User: The target is the copper chaperone PCu(A)C from Rhodobacterales.

Target sequence: MTLLKCLMTASALALAAGAALADSEIAVKDAYARVSSAAARSGAIFMVIENHGTTDDRLVAAASDVSARTELHTHILGADGVMQMVAVKEGFPVPAHGTHILQRGADHVMLMGLTAPLVDGESVKLTLSFESGKTVELDVPVDSARTVAAPMDGQPMDGAMHSSH

Starting minibinder sequence: QNEEEIEEIIEEIIENLEQEIRALRKIQRQLVRLKKAAKNNGGIRKEVQSIQEDVASTIWLLKEMIEMLEEL

All structures and binding changes here are computed predictions for each variant, not measurements.

In the first round, how do the binder edits S57T and W60Y look for binding?

Advisor: Promising: predicted binding improves. Both sit on the binder's second helix. T57 keeps serine's contact with the target's M85 and also reaches M110. Y60 still lies against the target's H73, M85 and M112, and adds contact with V86 and hydrogen bonds to E71 and H73. Tyrosine may suit this partly polar patch by pairing a ring with a hydroxyl, though either edit could account for the gain. This variant becomes the incumbent, the best design so far and the base for further edits.

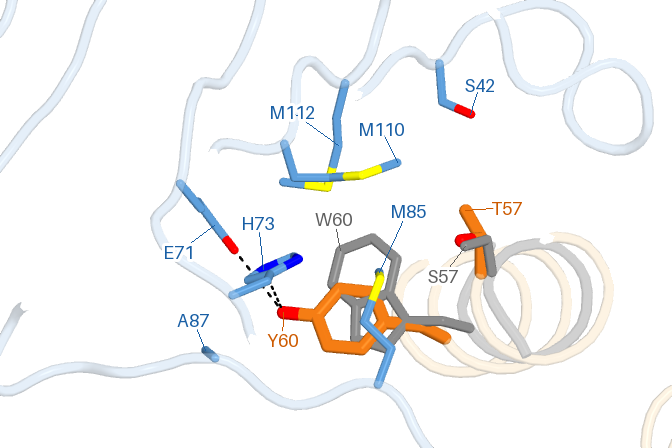
W60Y and S57T, with old side chains in gray, new ones in orange, and target residues including E71, H73, M85 and M110 in blue. Dashes in these pictures mark polar contacts in a single prediction; the text follows the consensus of the predictions, so the two can differ.

User: Suppose S50R, E53Q, D54N and A56I were introduced. What would happen to binding?

Advisor: It would probably weaken sharply, and no reliable pose emerges. In the incumbent, S50, E53 and D54 bond with the target's R34 and R104, while A56 nestles against M83 and Q84. Removing acids and adding an arginine near target arginines could be unfavorable, as could extra bulk at 56. The incumbent stays.

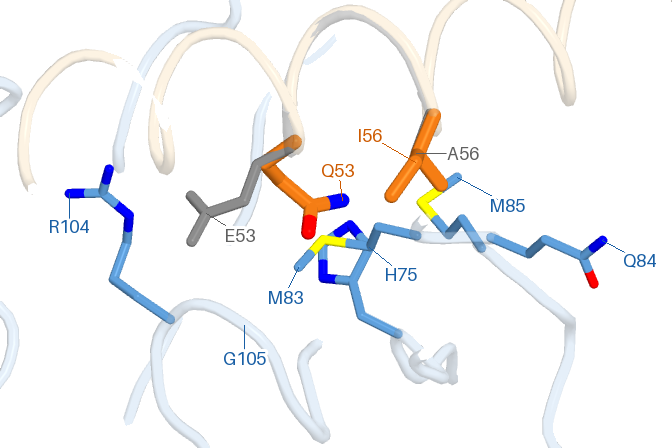
E53Q and A56I laid onto the earlier design's pose, beside the target's H75, M83, Q84 and R104.

User: Classify the effect of E53I on binding as increased, decreased or unchanged.

Advisor: Increased, by a large predicted margin. E53 forms a salt bridge with the target's R104 and a hydrogen bond to the G105 backbone. Isoleucine gives these up but still rests on H75, R104 and G105, adding contact with M83 and a backbone hydrogen bond to H75. The site seems to prefer a branched, nonpolar side chain.

The pose also shifts. The binder's D54 now pairs with the target's R104, S50 gains a backbone hydrogen bond to that arginine, and Q52 bonds to the target's G81 backbone. Meanwhile T57 loses the target's M110, and Y60 its bond to E71. This is the new incumbent.

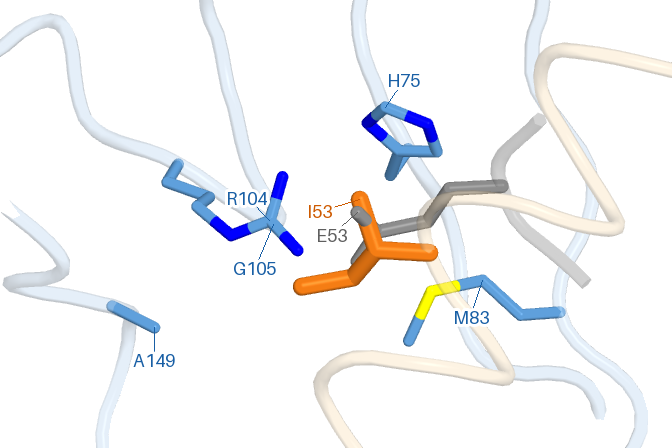
E53I among the target's H75, M83, R104 and G105.

User: What do R45E and Q49E do to affinity?

Advisor: They leave predicted affinity about where it is. Neither of these second-helix positions touches the target consistently before or after, which may be why the added negative charge is tolerated. Neither edit is kept.

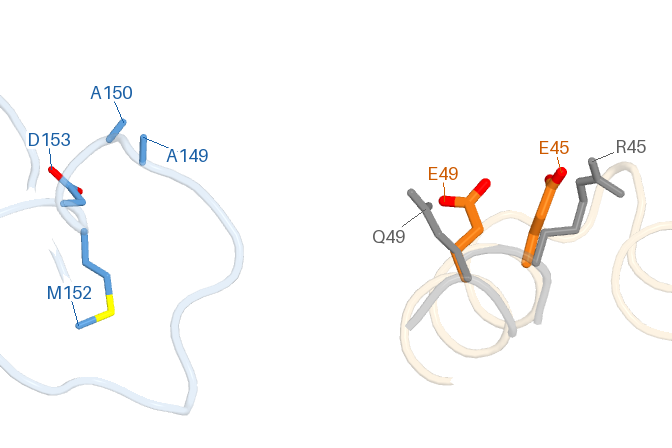
Q49E and R45E, with the target's A149, A150, M152 and D153.

User: Does a variant with Q28W, R45N, S50H and D54I bind more tightly than the incumbent?

Advisor: No, far less tightly in the prediction, which finds no convincing placement. Q28, on the first helix, normally touches the target's V82 and hydrogen-bonds to the M83 backbone, while S50 and D54 hold the target's R104. R45 has no regular partner. Replacing those polar contacts with bulkier groups plausibly disrupts the fit, but no edit can be singled out. The incumbent stands.

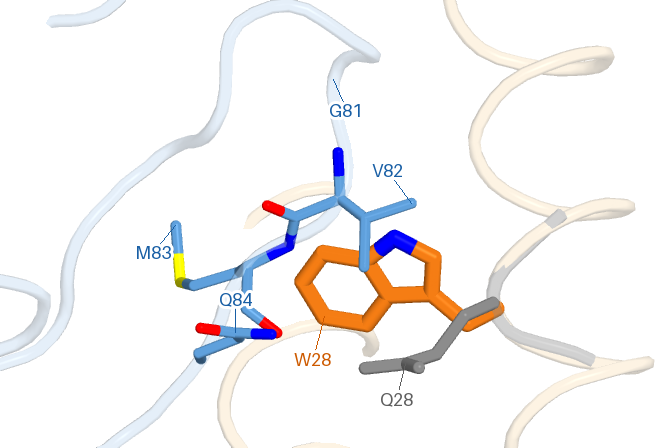
Q28W laid onto the earlier design's pose, near the target's V82 and M83.

User: How does L61N look for binding?

Advisor: Poor; modelled binding deteriorates. L61, on the second helix, covers the target's A40, S42 and M110. Asparagine keeps A40 and hydrogen-bonds to S42, but loses M110. The new bond apparently cannot repay the lost nonpolar contact, so leucine stays.

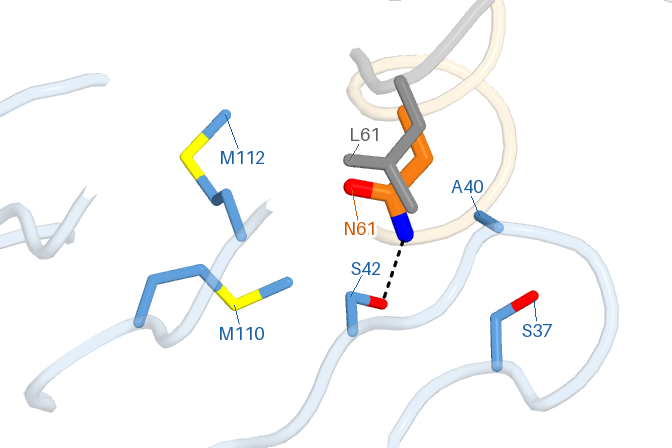
L61N beside the target's A40, S42 and M110.

User: Suppose K35V, R45K, D54Y and E64Q went in together. What would happen?

Advisor: Binding would likely weaken a great deal. Y54 trades the salt bridge with the target's R104 for a hydrogen bond to R34. Q64 keeps only a hydrogen bond to the target's R69, where E64 has a salt bridge and also touches M112. Positions 35 and 45 stay uninvolved. Y60 and L61 gain contacts, but I53 comes away from the target's H75, and S50 loses its backbone bond to R104. Lost charge pairing and a loosened center may both matter. The edits are dropped.

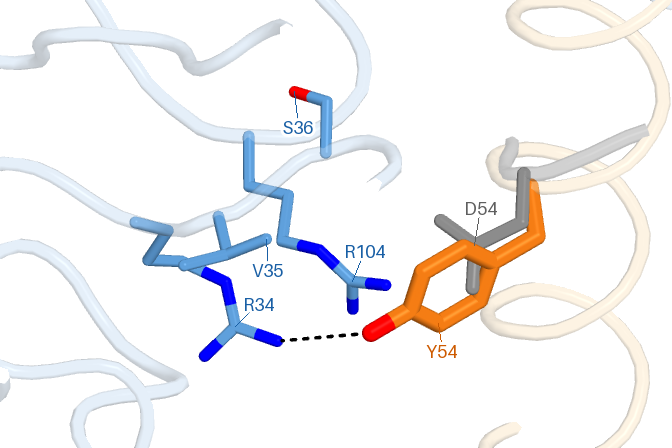
D54Y with the target's R34, S36 and R104.

User: Classify D54Y with Y60F: is binding increased, decreased or unchanged?

Advisor: Decreased, steeply, according to the prediction, and the pose is too uncertain to read new contacts. The pair removes the acid that meets the target's R104 and the hydroxyl available to bond with its H73. D54Y also appears in the previous round, which casts suspicion on it without isolating it. The incumbent remains.

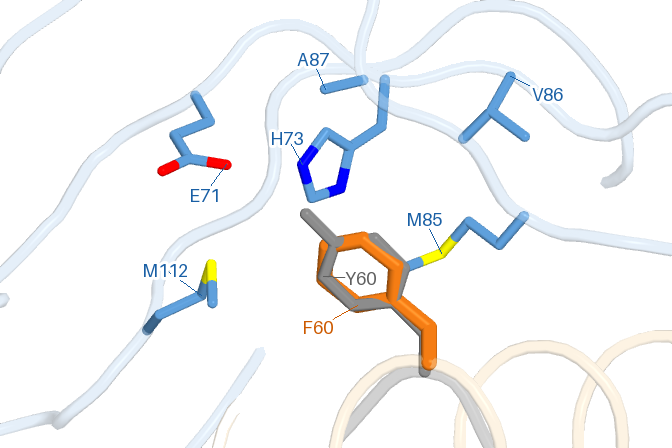
Y60F laid beside the target's E71, H73, M85 and M112.

User: What do E47L, Q52E, I53A and E64D do to affinity?

Advisor: They are predicted to reduce it greatly. A53 only grazes the target's H75 and M83, leaving most of isoleucine's contacts behind. E52 loses the hydrogen bond to the target's G81 backbone, for which a carboxylate lacks glutamine's donor group. D64 preserves the contacts with the target's R69 and M112, and position 47 makes none. Despite gains at Y60 and L61, V32 slips off the target's G81 and T57 loses its bond to H75. The changes at 52 and 53 seem the likeliest causes. Nothing is carried forward.

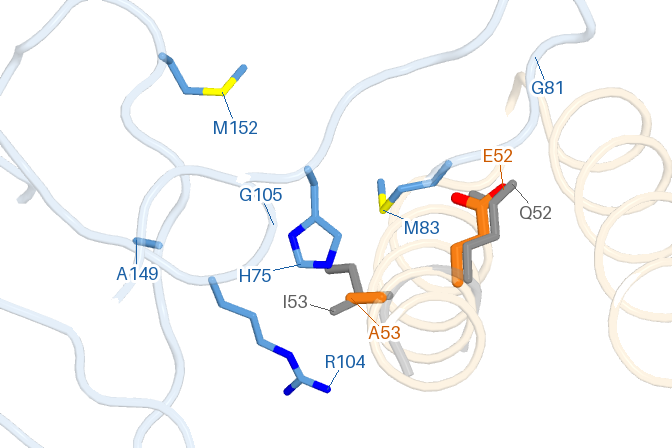
I53A and Q52E near the target's H75, G81, M83 and R104.

User: Does the K46W and T57N variant bind more tightly than the incumbent?

Advisor: No, it is expected to bind less tightly. W46 reaches the target's T147, where lysine has no lasting contact. N57 retains threonine's contacts with the target's H75 and M85 and adds a hydrogen bond to S36, while Y60 regains the target's E71. However, I53 loses its hold on the target's H75, which may outweigh those additions. Both edits are set aside.

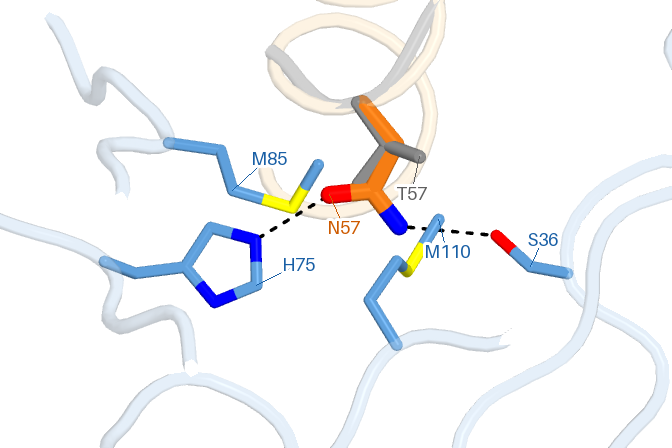
T57N among the target's S36, H75, M85 and M110.

User: How do K46R, E47L, Q49H and E64F look for binding?

Advisor: Favorable: computed binding improves. Unlike Q49, H49 engages a loop near the target's C-terminus, hydrogen-bonding to the A150 backbone and resting on M152. R46 brushes that methionine, the unedited R45 settles against it, and L47 makes no regular contact. F64 gives up the salt bridge with the target's R69 and instead lies against R69 and M112, both suitable partners for an aromatic ring. Y60 also bonds to the target's E71 again, and L61 reaches M112. The credit cannot be divided, and all four edits enter the new incumbent.

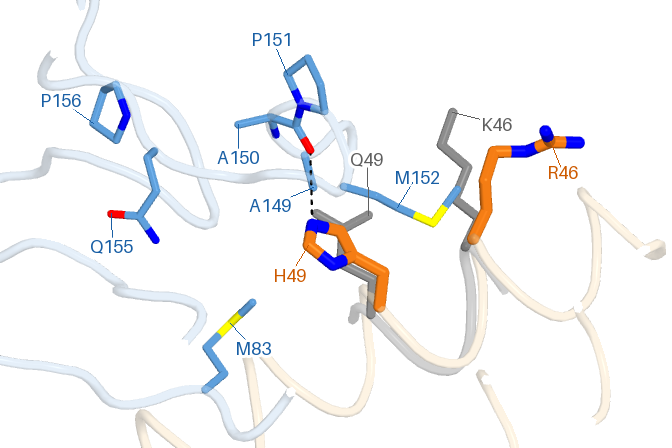
Q49H and K46R beside the target's A149, A150, P151 and M152.

User: Suppose D54S and L61N were introduced. What would happen to binding?

Advisor: It would probably weaken. S54 reduces the salt bridge with the target's R104 to a hydrogen bond. N61 bonds to the target's S42 and keeps A40, but abandons M110 and M112. H49 also loses its bond to the target's A150. Since L61N is unfavorable by itself in an earlier round, the cost of D54S is unclear. The incumbent holds.

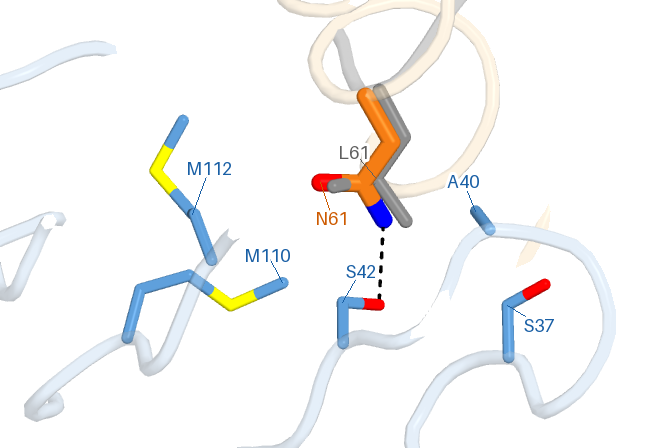
L61N with the target's A40, S42, M110 and M112.

User: Classify the effect of V32T and F64M on binding.

Advisor: Decreased, in the prediction. V32, on the first helix, sits against the target's G81 and V82, and threonine exchanges that packing for a hydrogen bond to the G81 backbone. M64 touches the same target residues as phenylalanine, but nearby Y60 loses the target's M112 and L61 loses A40. Poorer nonpolar packing at either site could be responsible. Neither edit is retained.

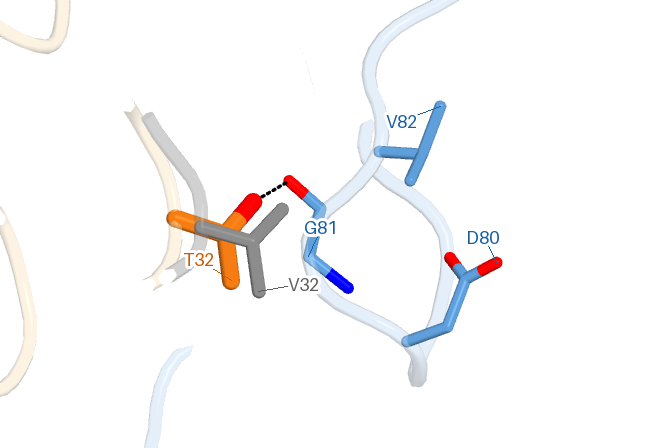
V32T next to the target's D80, G81 and V82.

User: What do S50T and Y60N do to affinity?

Advisor: They lower predicted affinity substantially. T50 scarcely reaches the target's R104, to which serine hydrogen-bonds. N60 touches the target's M85 and bonds to its backbone, but loses E71, H73 and M112. Asparagine is probably too short to span the patch that tyrosine covers, though both edits may contribute. The incumbent is unchanged.

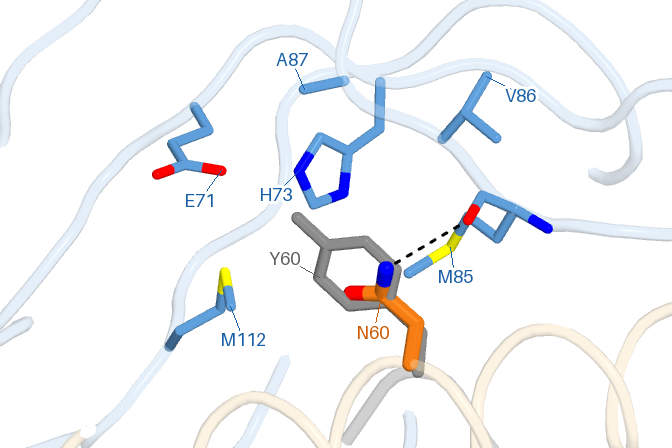
Y60N with the target's E71, H73, M85 and M112.

User: Does the N2S and T58G variant bind more tightly than the incumbent?

Advisor: No, about as tightly, by prediction. Position 2 at the binder's N-terminus and position 58 in its second helix have no persistent target contact in either form. Glycine can destabilize a helix, but no clear penalty appears here. The edits are not kept.

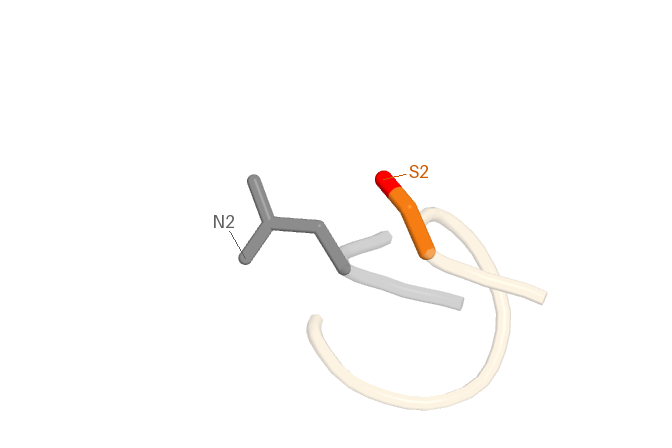
N2S, with no target residue close enough to be drawn.

User: How do V32Q and S50A look for binding?

Advisor: Unfavorable; predicted binding falls. Q32 keeps the target's G81 and hydrogen-bonds to the D80 backbone, but loses V82. A50, lacking a hydroxyl, only skims the target's R104, and Q52 loses its bond to the target's G81. As with V32T, a polar side chain leaves V82, although again a second edit clouds the cause. The incumbent stays.

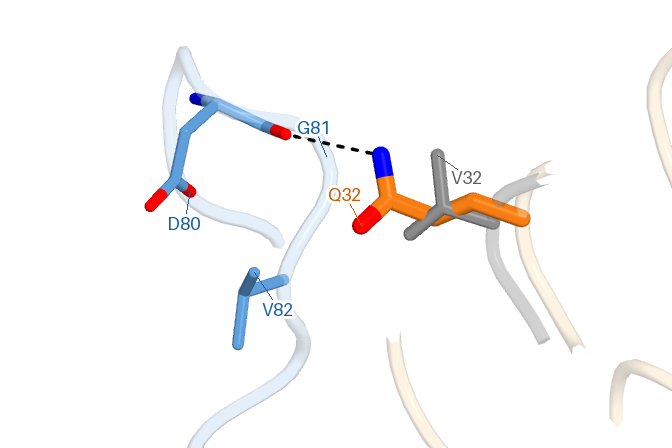
V32Q beside the target's D80, G81 and V82.

User: Suppose D54T, A56N, T57V and F64Y were introduced. What would happen?

Advisor: Binding would likely weaken severely, and no trustworthy pose results. The edits remove the acid paired with the target's R104, enlarge the alanine against M83 and Q84, take away the hydroxyl available to H75, and add one by R69 and M112. Any of these could contribute, and none is adopted.

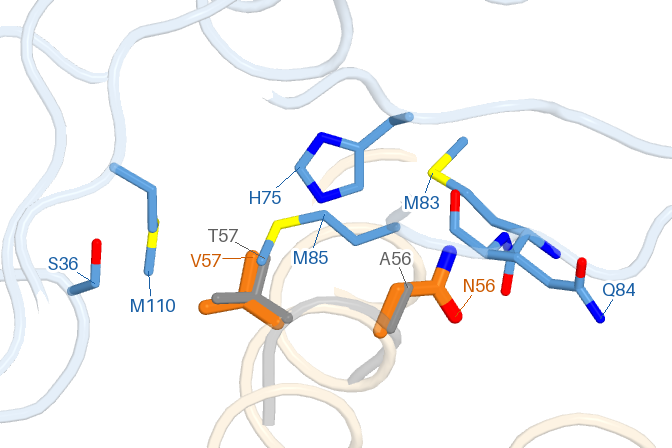
A56N and T57V laid onto the earlier design's pose, near the target's H75, M83, Q84 and M85.

User: Which design is best overall, and what does this target want from a binder?

Advisor: The best carries K46R, E47L, Q49H, E53I, S57T, W60Y and E64F. It is predicted to bind far better than the starting design, with a confidently modelled interface.

Final sequence: QNEEEIEEIIEEIIENLEQEIRALRKIQRQLVRLKKAAKNNGGIRRLVHSIQIDVATTIYLLKFMIEMLEEL

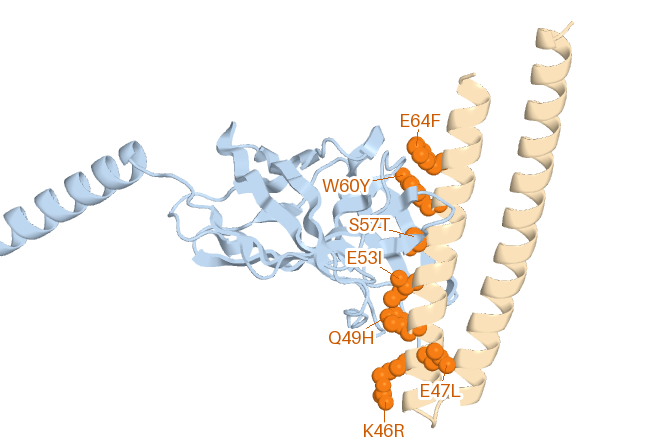
The whole final complex, with the target in pale blue, the binder in pale orange, and side chains that differ from the start as orange spheres.

The predictions favor a second helix with a largely nonpolar face against the target's methionines and histidines. The clearest preferences, from single edits, are isoleucine over glutamate at binder position 53, against the target's H75 and M83, and leucine over asparagine at 61, against M110.

Evidence from combined edits favors a small A56 by the target's M83, T57 by H75 and M85, an aromatic Y60 able to hydrogen-bond with E71 and H73, and F64 against R69 and M112. Around these, the binder's S50 and D54 hold the target's R104, Q52 bonds to G81, and H49 reaches A150 and M152. On the first helix, Q28 and a nonpolar V32 meet the target's V82.

The predictions argue against shrinking 53 or 60, making 32 or 61 polar, enlarging 56, or replacing S50 or D54, although most of those changes appear only alongside others. Across the rounds, a new hydrogen bond seems a poor trade for lost nonpolar packing.